The target was a Txe/YoeB family addiction module toxin from Porphyromonas.

Target sequence: MFQILFSQRAESDYDFITKNWSQASVRKVIKLLTEIEQDPRVGTGKPEQLKHYKDKEIWSRRIDKKNRLIYSIDNDEVLVILISMIGHYADK

Starting antibody Fv, with the heavy and light chains each numbered sequentially: VH: QVQLVQSGAEVKKPGASVKVSCKASGYTFTDSYINWMRQAPGQGLEWMGWINPENGETTYADKFQGRVTFTLDTSISTAYMELSRLRSDDTAVYYCARRPVSSFAKNLDYWGQGTLVTVSS VL: DVVMTQSPLSLPVTLGQPASISCRSSQSTVKRNASLRLHWYLQKPGQSPQLLIYLKSVRASGVPDRFSGSGSGTDFTLKISRVEAEDVGVYYCMQSSQGRLTFGQGTKLEIK

This is the structural model for those sequences.
Amino acid sequence: MFQILFSQRAESDYDFITKNWSQASVRKVIKLLTEIEQDPRVGTGKPEQLKHYKDKEIWSRRIDKKNRLIYSIDNDEVLVILISMIGHYADK
Amino acid sequence: QVQLVQSGAEVKKPGASVKVSCKASGYTFTDSYINWMRQAPGQGLEWMGWINPENGETTYADKFQGRVTFTLDTSISTAYMELSRLRSDDTAVYYCARRPVSSFAKNLDYWGQGTLVTVSS
Amino acid sequence: DVVMTQSPLSLPVTLGQPASISCRSSQSTVKRNASLRLHWYLQKPGQSPQLLIYLKSVRASGVPDRFSGSGSGTDFTLKISRVEAEDVGVYYCMQSSQGRLTFGQGTKLEIK
Repeated sequence: MFQILFSQRAESDYDFITKNWSQASVRKVIKLLTEIEQDPRVGTGKPEQLKHYKDKEIWSRRIDKKNRLIYSIDNDEVLVILISMIGHYADK
Repeated sequence: QVQLVQSGAEVKKPGASVKVSCKASGYTFTDSYINWMRQAPGQGLEWMGWINPENGETTYADKFQGRVTFTLDTSISTAYMELSRLRSDDTAVYYCARRPVSSFAKNLDYWGQGTLVTVSS
Repeated sequence: DVVMTQSPLSLPVTLGQPASISCRSSQSTVKRNASLRLHWYLQKPGQSPQLLIYLKSVRASGVPDRFSGSGSGTDFTLKISRVEAEDVGVYYCMQSSQGRLTFGQGTKLEIK
């Protein structure tokens, strides 16, 4: 099972989401985080590896039409770093 | 419907041991940790530790290390907490509660009804 | 261990008025700088604790929307917009990061 760490941007995004989004949408984000802890490459939200990051394994999951959960996987440390949750391709 | 049902109240003397049971129903027993808490009269909640029903792994809070033992009988979906060398300040209501193994939240979503243990000389 | 400190410890409130309960942690992170996972429980008189709010702000099933939670870093707040008689009890914050749990001391909410 992977440990999830929040980047400073992901913490800010989470706080904004919990303050401003519906409870149903917040629960969907939490469901995605639960799935990522179990297996960061499999689950809902159309998990997709982003190919432009040669030195890091970075993935995306859909939260809704406008927003994606972006995270990196570190297999050696059994660790996921959440990068962002608000916006589409926030690292483009 | 998820339910945790605990054994009945107990009266013990100092130096004795007590074993409280927690029978789970309404879910797959191995899908959740069983946590144990206690609450002395008029006091707050205190975490004692947990047991993983999948593999028997335990964690004990430092205060209880060496006096508490968690065990299982998976055939009847039951967890047990045994507290030894009882003192009068062990008088409390003891609770079991589950924490789903696959949960980012890691909260205690269902609680047993509590078991009063009274330790008196 | 992470220490959780609540204030106030006793909270008398007039029916229909708002209430606010604070919870502060001794540290903002745990192992590998993981953020704390912070929850709120209500223990009504004579009952087991029940989950009220999880992950700072998400209401548990069946919890009315007059309850809300917020917080960041080490500071967390539970608010009740209009206190009702059924809200009487003891409120606990709890952190559950990395599998070790710590409760605040509790805040007893009473109707005055």

All structures and binding outcomes here were computed, and none was checked by experiment.

The first variant, heavy S102L/light K56Q, ranked far below the starting design. Heavy Ser102, in CDR-H3, had lain against the target's Gln38 and hydrogen-bonded to it, while light Lys56, in CDR-L2, had rested on target Tyr14 and formed a salt bridge with Asp15. Glutamine cannot supply that charge, which may have mattered, but the variant could not be placed reliably on the target and either mutation could have been responsible.

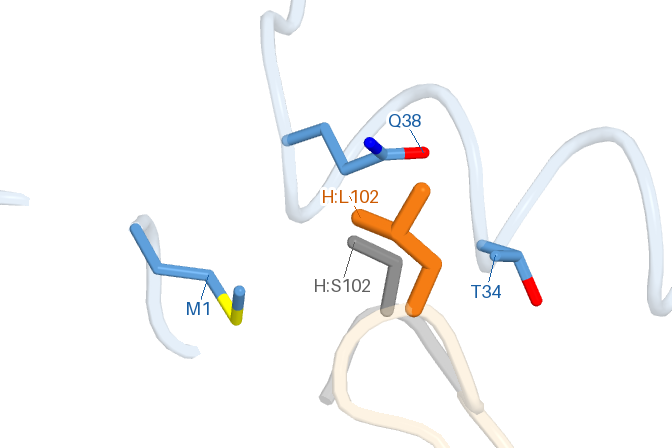
Heavy S102L overlaid on the earlier pose near target Met1, Thr34 and Gln38, with the old side chain gray, the new one orange and target residues blue. Dashes in these pictures mark polar contacts in a single prediction; the text follows the consensus of the predictions, so the two can differ.

Heavy F104V/light N33F also sent computed binding sharply down. Heavy Phe104 had reached from CDR-H3 to where a target strand meets a helix, contacting Ile4, Phe6, Leu33, Thr34 and Glu37, with a backbone hydrogen bond to Thr34. Light Asn33, in CDR-L1, had only grazed target Leu5. No dependable complex emerged, although valine was plausibly too short to cover that largely hydrophobic patch.

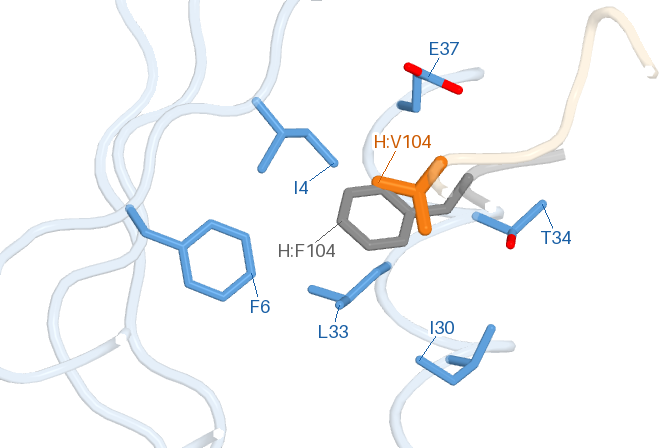
Heavy F104V among target Ile4, Phe6, Ile30, Leu33, Thr34 and Glu37.

The calculation strongly disfavored heavy F104R/light R32I. The first mutation put a charge where the phenyl ring had met nonpolar side chains. The second removed an arginine that had lain along target Gln3 and Leu5 and held Glu77 by a salt bridge and a hydrogen bond to its backbone. With the variant's pose uncertain, the new contacts could not be read.

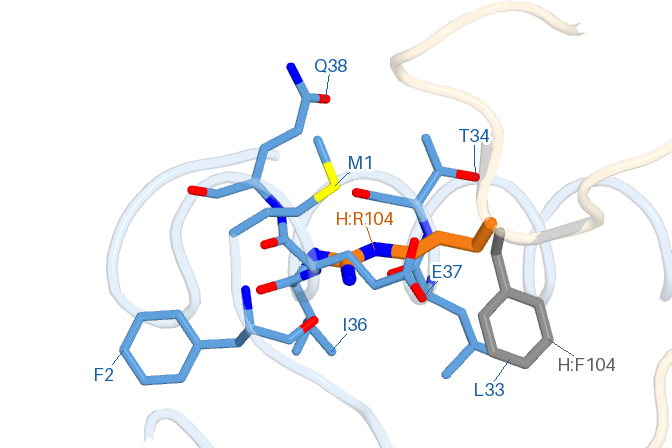
Heavy F104R superimposed on the earlier pose, beside target Leu33, Thr34, Glu37 and Gln38.

Heavy V101I/S102I scored above the start and became the working design. Heavy residue 101 just brushed target Met1 before and after, while Ile102 gave up serine's hydrogen bond to target Gln38 but stayed packed against it. Across the interface, light Ser57 traded a backbone hydrogen bond to target Gln23 for a hydrogen bond to Thr18, and light Arg59 stopped leaning on Gln23. Isoleucine may suit the aliphatic stem of Gln38, though neither mutation was tested alone.

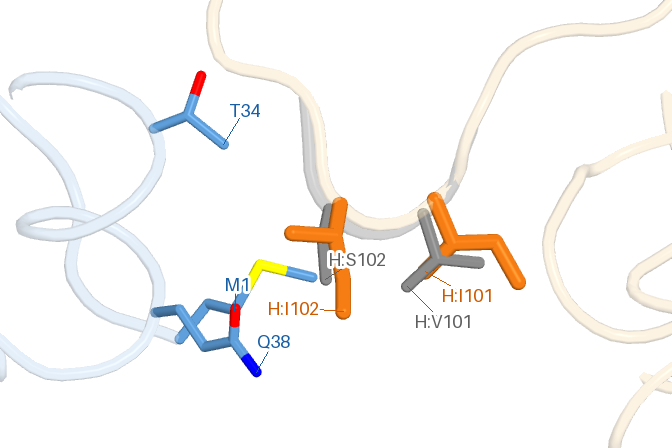
Heavy V101I/S102I with target Met1, Thr34 and Gln38.

With heavy S103L/light R32H added, the Fv was much less likely to bind, by the model. Heavy Ser103 had sat at the fringe of target Thr34 and Glu37, possibly with little room for leucine. Light Arg32 had been touching target Gln3 and Leu79 and making polar bonds to Gln3 and Glu77, which a shorter, mostly neutral histidine would struggle to reproduce. The prediction gave no trustworthy arrangement to show which change mattered.

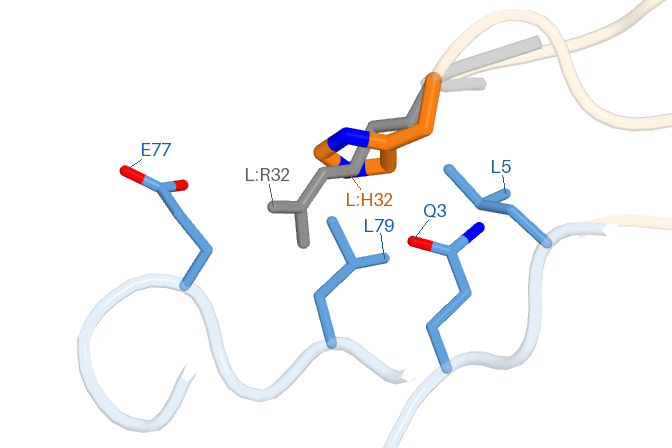
Light R32H laid onto the earlier pose, near target Gln3, Leu5, Glu77 and Leu79.

Heavy F104M/light R32Q ranked lower than the working design. Methionine still reached target Phe6 and Leu33 but no longer packed against Ile4 or Thr34, and its backbone hydrogen bond moved from Thr34 to Glu37. Light Gln32 found no lasting partner. The salt bridge from heavy Lys106 to target Glu37 disappeared, as did the backbone hydrogen bond from light Lys31 to target Gln3. New contacts, from light Asn33 to the target's Ile4 backbone and from light Leu36 to its Phe6 and Tyr14, apparently did not compensate.

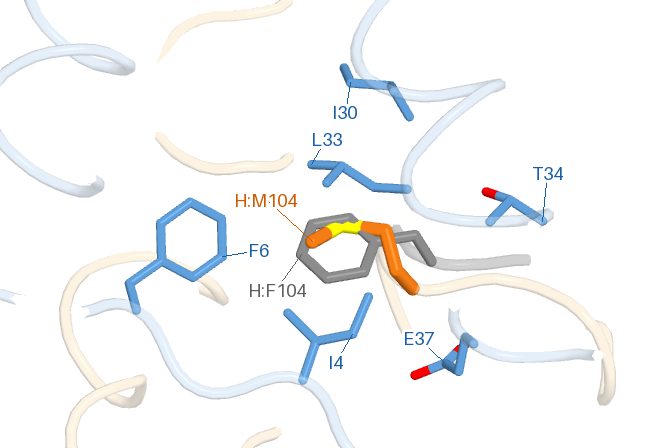
Heavy F104M amid target Ile4, Phe6, Leu33, Thr34 and Glu37.

Computed binding went down with heavy K106N/light N33W. The neutral asparagine lost lysine's salt bridge to target Glu37 and made no stable contact in its place. Tryptophan did settle against target Phe6 and Ser7, but nearby light Lys31 lost its hydrogen bond to target Gln3, and light Arg32 lost its packing there and its bond to the Glu77 backbone. The missing charge, a CDR-L1 displaced by the bulky ring, or both could account for the drop.

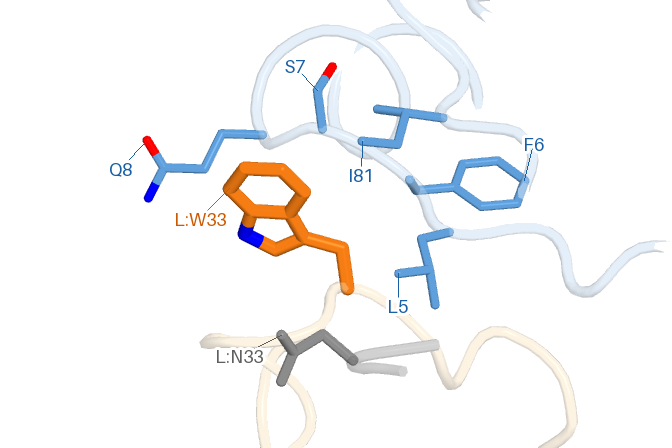
Light N33W near target Leu5, Phe6 and Ser7, with the old binder laid onto the new pose.

Heavy P100L/light R32S ranked higher, and both mutations were carried forward. The contacts did not explain this. Heavy residue 100 had no persistent contact as proline or leucine, and light Ser32 merely skimmed target Leu5, giving up arginine's interactions with Gln3, Glu77 and Leu79. Hydrogen bonds from light Lys31 to target Gln3 and from light Ser35 to target Glu11 went too. Replacing proline may have relaxed CDR-H3; in any case, light Arg32 was dispensable in this combination.

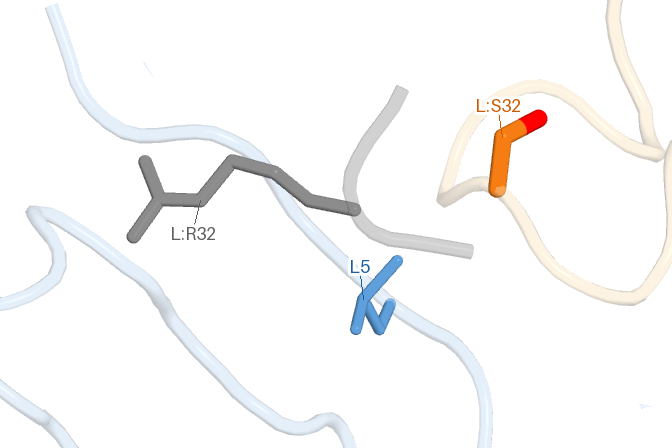
Light R32S beside target Leu5, with the old binder superimposed on the new pose.

Heavy F104R/light N33S scored far below this new working design and yielded no well-defined complex. Heavy Phe104 had been covering target Ile4, Phe6, Leu33 and Thr34, with light Asn33 resting on target Leu5. Arginine at heavy 104 had now fared badly alongside different partner mutations, suggesting that this greasy surface accommodates a charged group poorly.

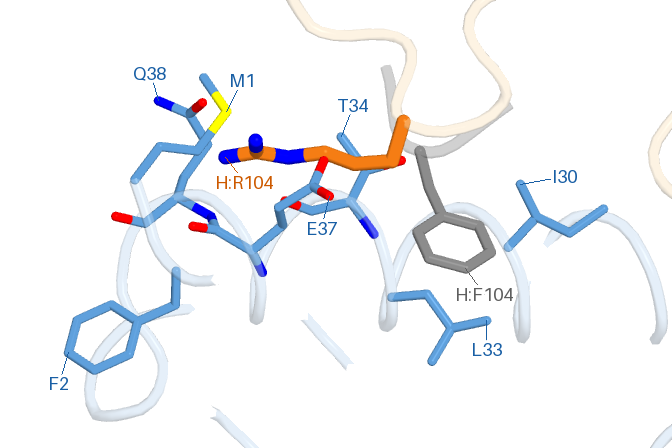
Heavy F104R overlaid on the earlier pose, with target Ile30, Leu33, Thr34 and Glu37.

For heavy S103D/light S96N, computed binding fell steeply. Light Ser96, in CDR-L3, had made no consistent contact, whereas heavy Ser103 had lightly touched target Thr34 and Glu37. An aspartate there could be repelled by Glu37, but the model did not settle on a pose. Taken with the earlier leucine variant, the result hinted that heavy 103 is best left small and neutral.

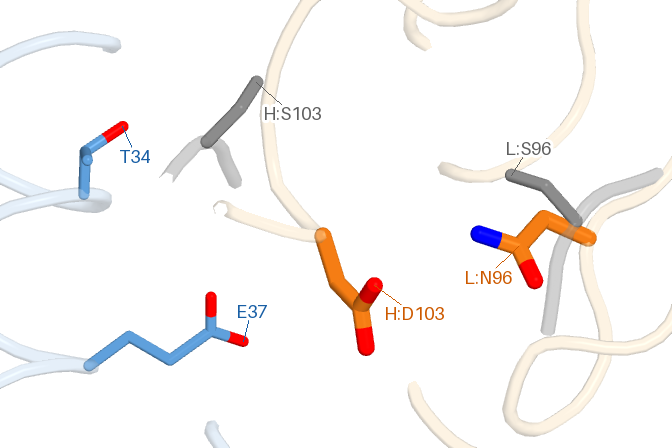
Heavy S103D/light S96N laid onto the earlier pose, with target Thr34 and Glu37.

Heavy K106I/light S57A was disfavored by the calculation. Each mutation replaced a polar group with hydrocarbon. Heavy Ile106 lost the salt bridge to target Glu37 and found nothing else, while light Ala57 touched target Thr18 without serine's hydrogen bond. Light Tyr54 also came away from target Ile30. Both variants that replaced heavy Lys106 thus ranked lower, consistent with a useful charge pair, though neither isolated it.

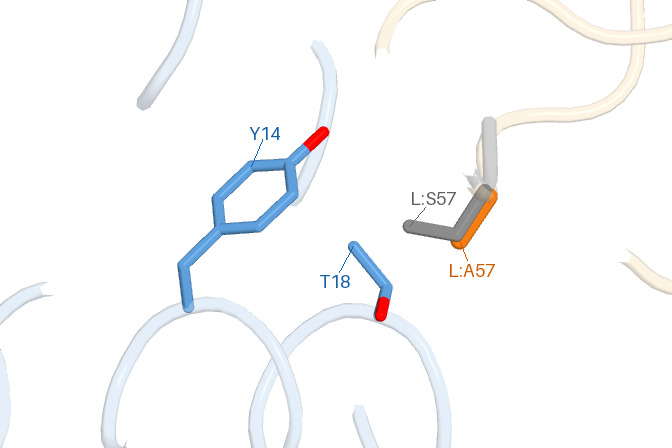
Light S57A next to target Tyr14 and Thr18.

Light T29L/Y54F raised computed binding and became the working design. Light residue 29 had no regular contact with the target in either form, and the framework residue at light 54 kept its ring against target Ile30 after losing the hydroxyl. Light Arg59 gained a backbone hydrogen bond to target Arg27. A less polar ring may suit Ile30, or leucine may have supported CDR-L1 from within, but the contacts changed too little to decide.

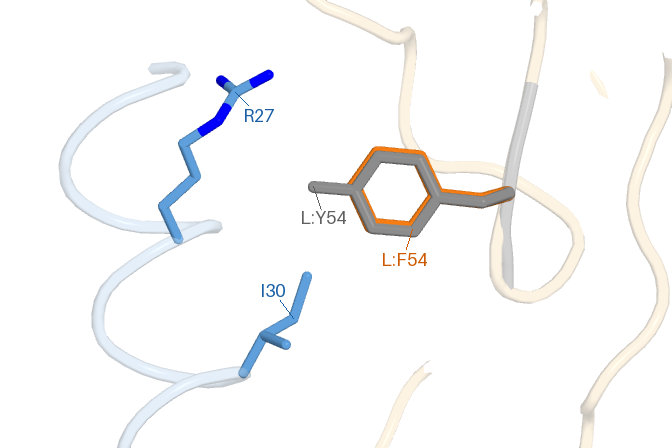
Light Y54F with target Arg27 and Ile30.

By the model, heavy F104L/light R59E was far less likely to bind. Leucine retained only target Leu33, losing Ile4, Phe6 and Thr34 along with the backbone hydrogen bond, and heavy Lys106 parted from target Glu37. Light Glu59 kept the backbone bond to target Arg27 but not the one to Gln23. Hydrophobicity alone seemed insufficient at heavy 104, although the charge reversal in CDR-L2 may have shared the blame.

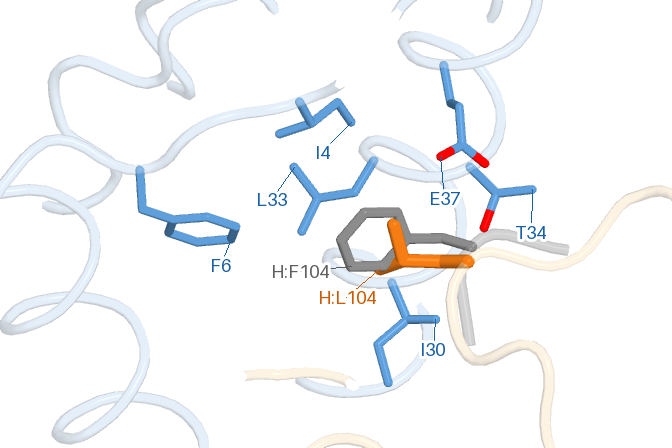
Heavy F104L among target Ile4, Phe6, Leu33, Thr34 and Glu37.

Light N33L/L55D ranked far lower than the working design. Light Asn33 had been lying against target Gln3, while light Leu55 had packed against target Ile30 and hydrogen-bonded through its backbone to Tyr14. The variant's placement was unreliable, but aspartate beside Ile30 would probably have to shed water without finding a compensating charge.

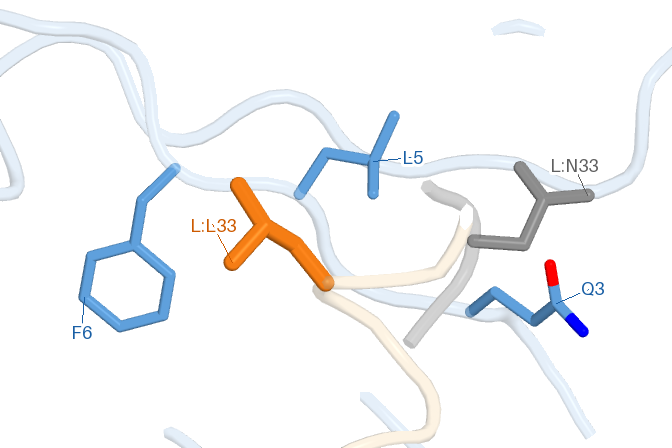
Light N33L superimposed on the earlier pose, near target Gln3, Leu5 and Phe6.

Heavy F104M/light N33S scored far below the working design. Methionine kept the backbone hydrogen bond to target Thr34 but packed only against Leu33. Light Ser33 gained packing and a backbone-to-backbone hydrogen bond with target Ile4, yet heavy Lys106 lost target Glu37, and light Phe54 and Val58 both left target Ile30. Losses so widely spread suggested that the ring at heavy 104 helped seat both chains.

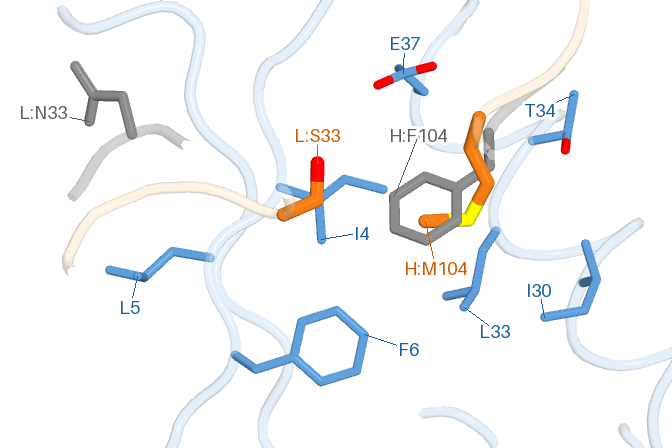
Heavy F104M/light N33S with target Ile4, Leu5, Phe6, Ile30, Leu33, Thr34 and Glu37.

The best design overall combined heavy P100L/V101I/S102I with light T29L/R32S/Y54F. It ranked far above the start, and its interface was predicted with confidence.

Its sequence: VH: QVQLVQSGAEVKKPGASVKVSCKASGYTFTDSYINWMRQAPGQGLEWMGWINPENGETTYADKFQGRVTFTLDTSISTAYMELSRLRSDDTAVYYCARRLIISFAKNLDYWGQGTLVTVSS VL: DVVMTQSPLSLPVTLGQPASISCRSSQSLVKSNASLRLHWYLQKPGQSPQLLIFLKSVRASGVPDRFSGSGSGTDFTLKISRVEAEDVGVYYCMQSSQGRLTFGQGTKLEIK

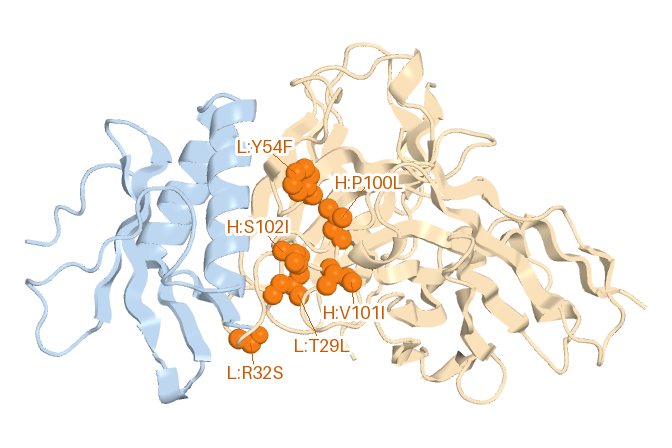
The whole final complex, with the target pale blue, the binder pale orange and side chains that differ from the start as orange spheres.

Against this target, the predictions most consistently favored phenylalanine at heavy 104, spanning the target's Ile4, Phe6, Leu33 and Thr34. Further nonpolar packing came from heavy Ile102 on target Gln38, light Leu36 on target Phe6 and Tyr14, and light Phe54, Leu55 and Val58 around target Ile30. The preferred design met the target's helical acids with positive side chains: heavy Lys106 and light Arg37 at Glu37, and light Lys56 at Glu11 and Asp15. It also kept a small hydrogen-bonding residue at light 57 for target Thr18, and backbone bonds from light Leu55 to target Tyr14 and from light Arg59 to target Gln23 and Arg27. A salt bridge to target Glu77 was not required.

Because mutations always came in pairs, the lessons for single positions remained inferences. With that caveat, the predictions argued against aliphatic or charged replacements at heavy 104, bulk or acid at heavy 103, acids at light 55 or 59, and removing the positive charge from heavy 106 or light 56.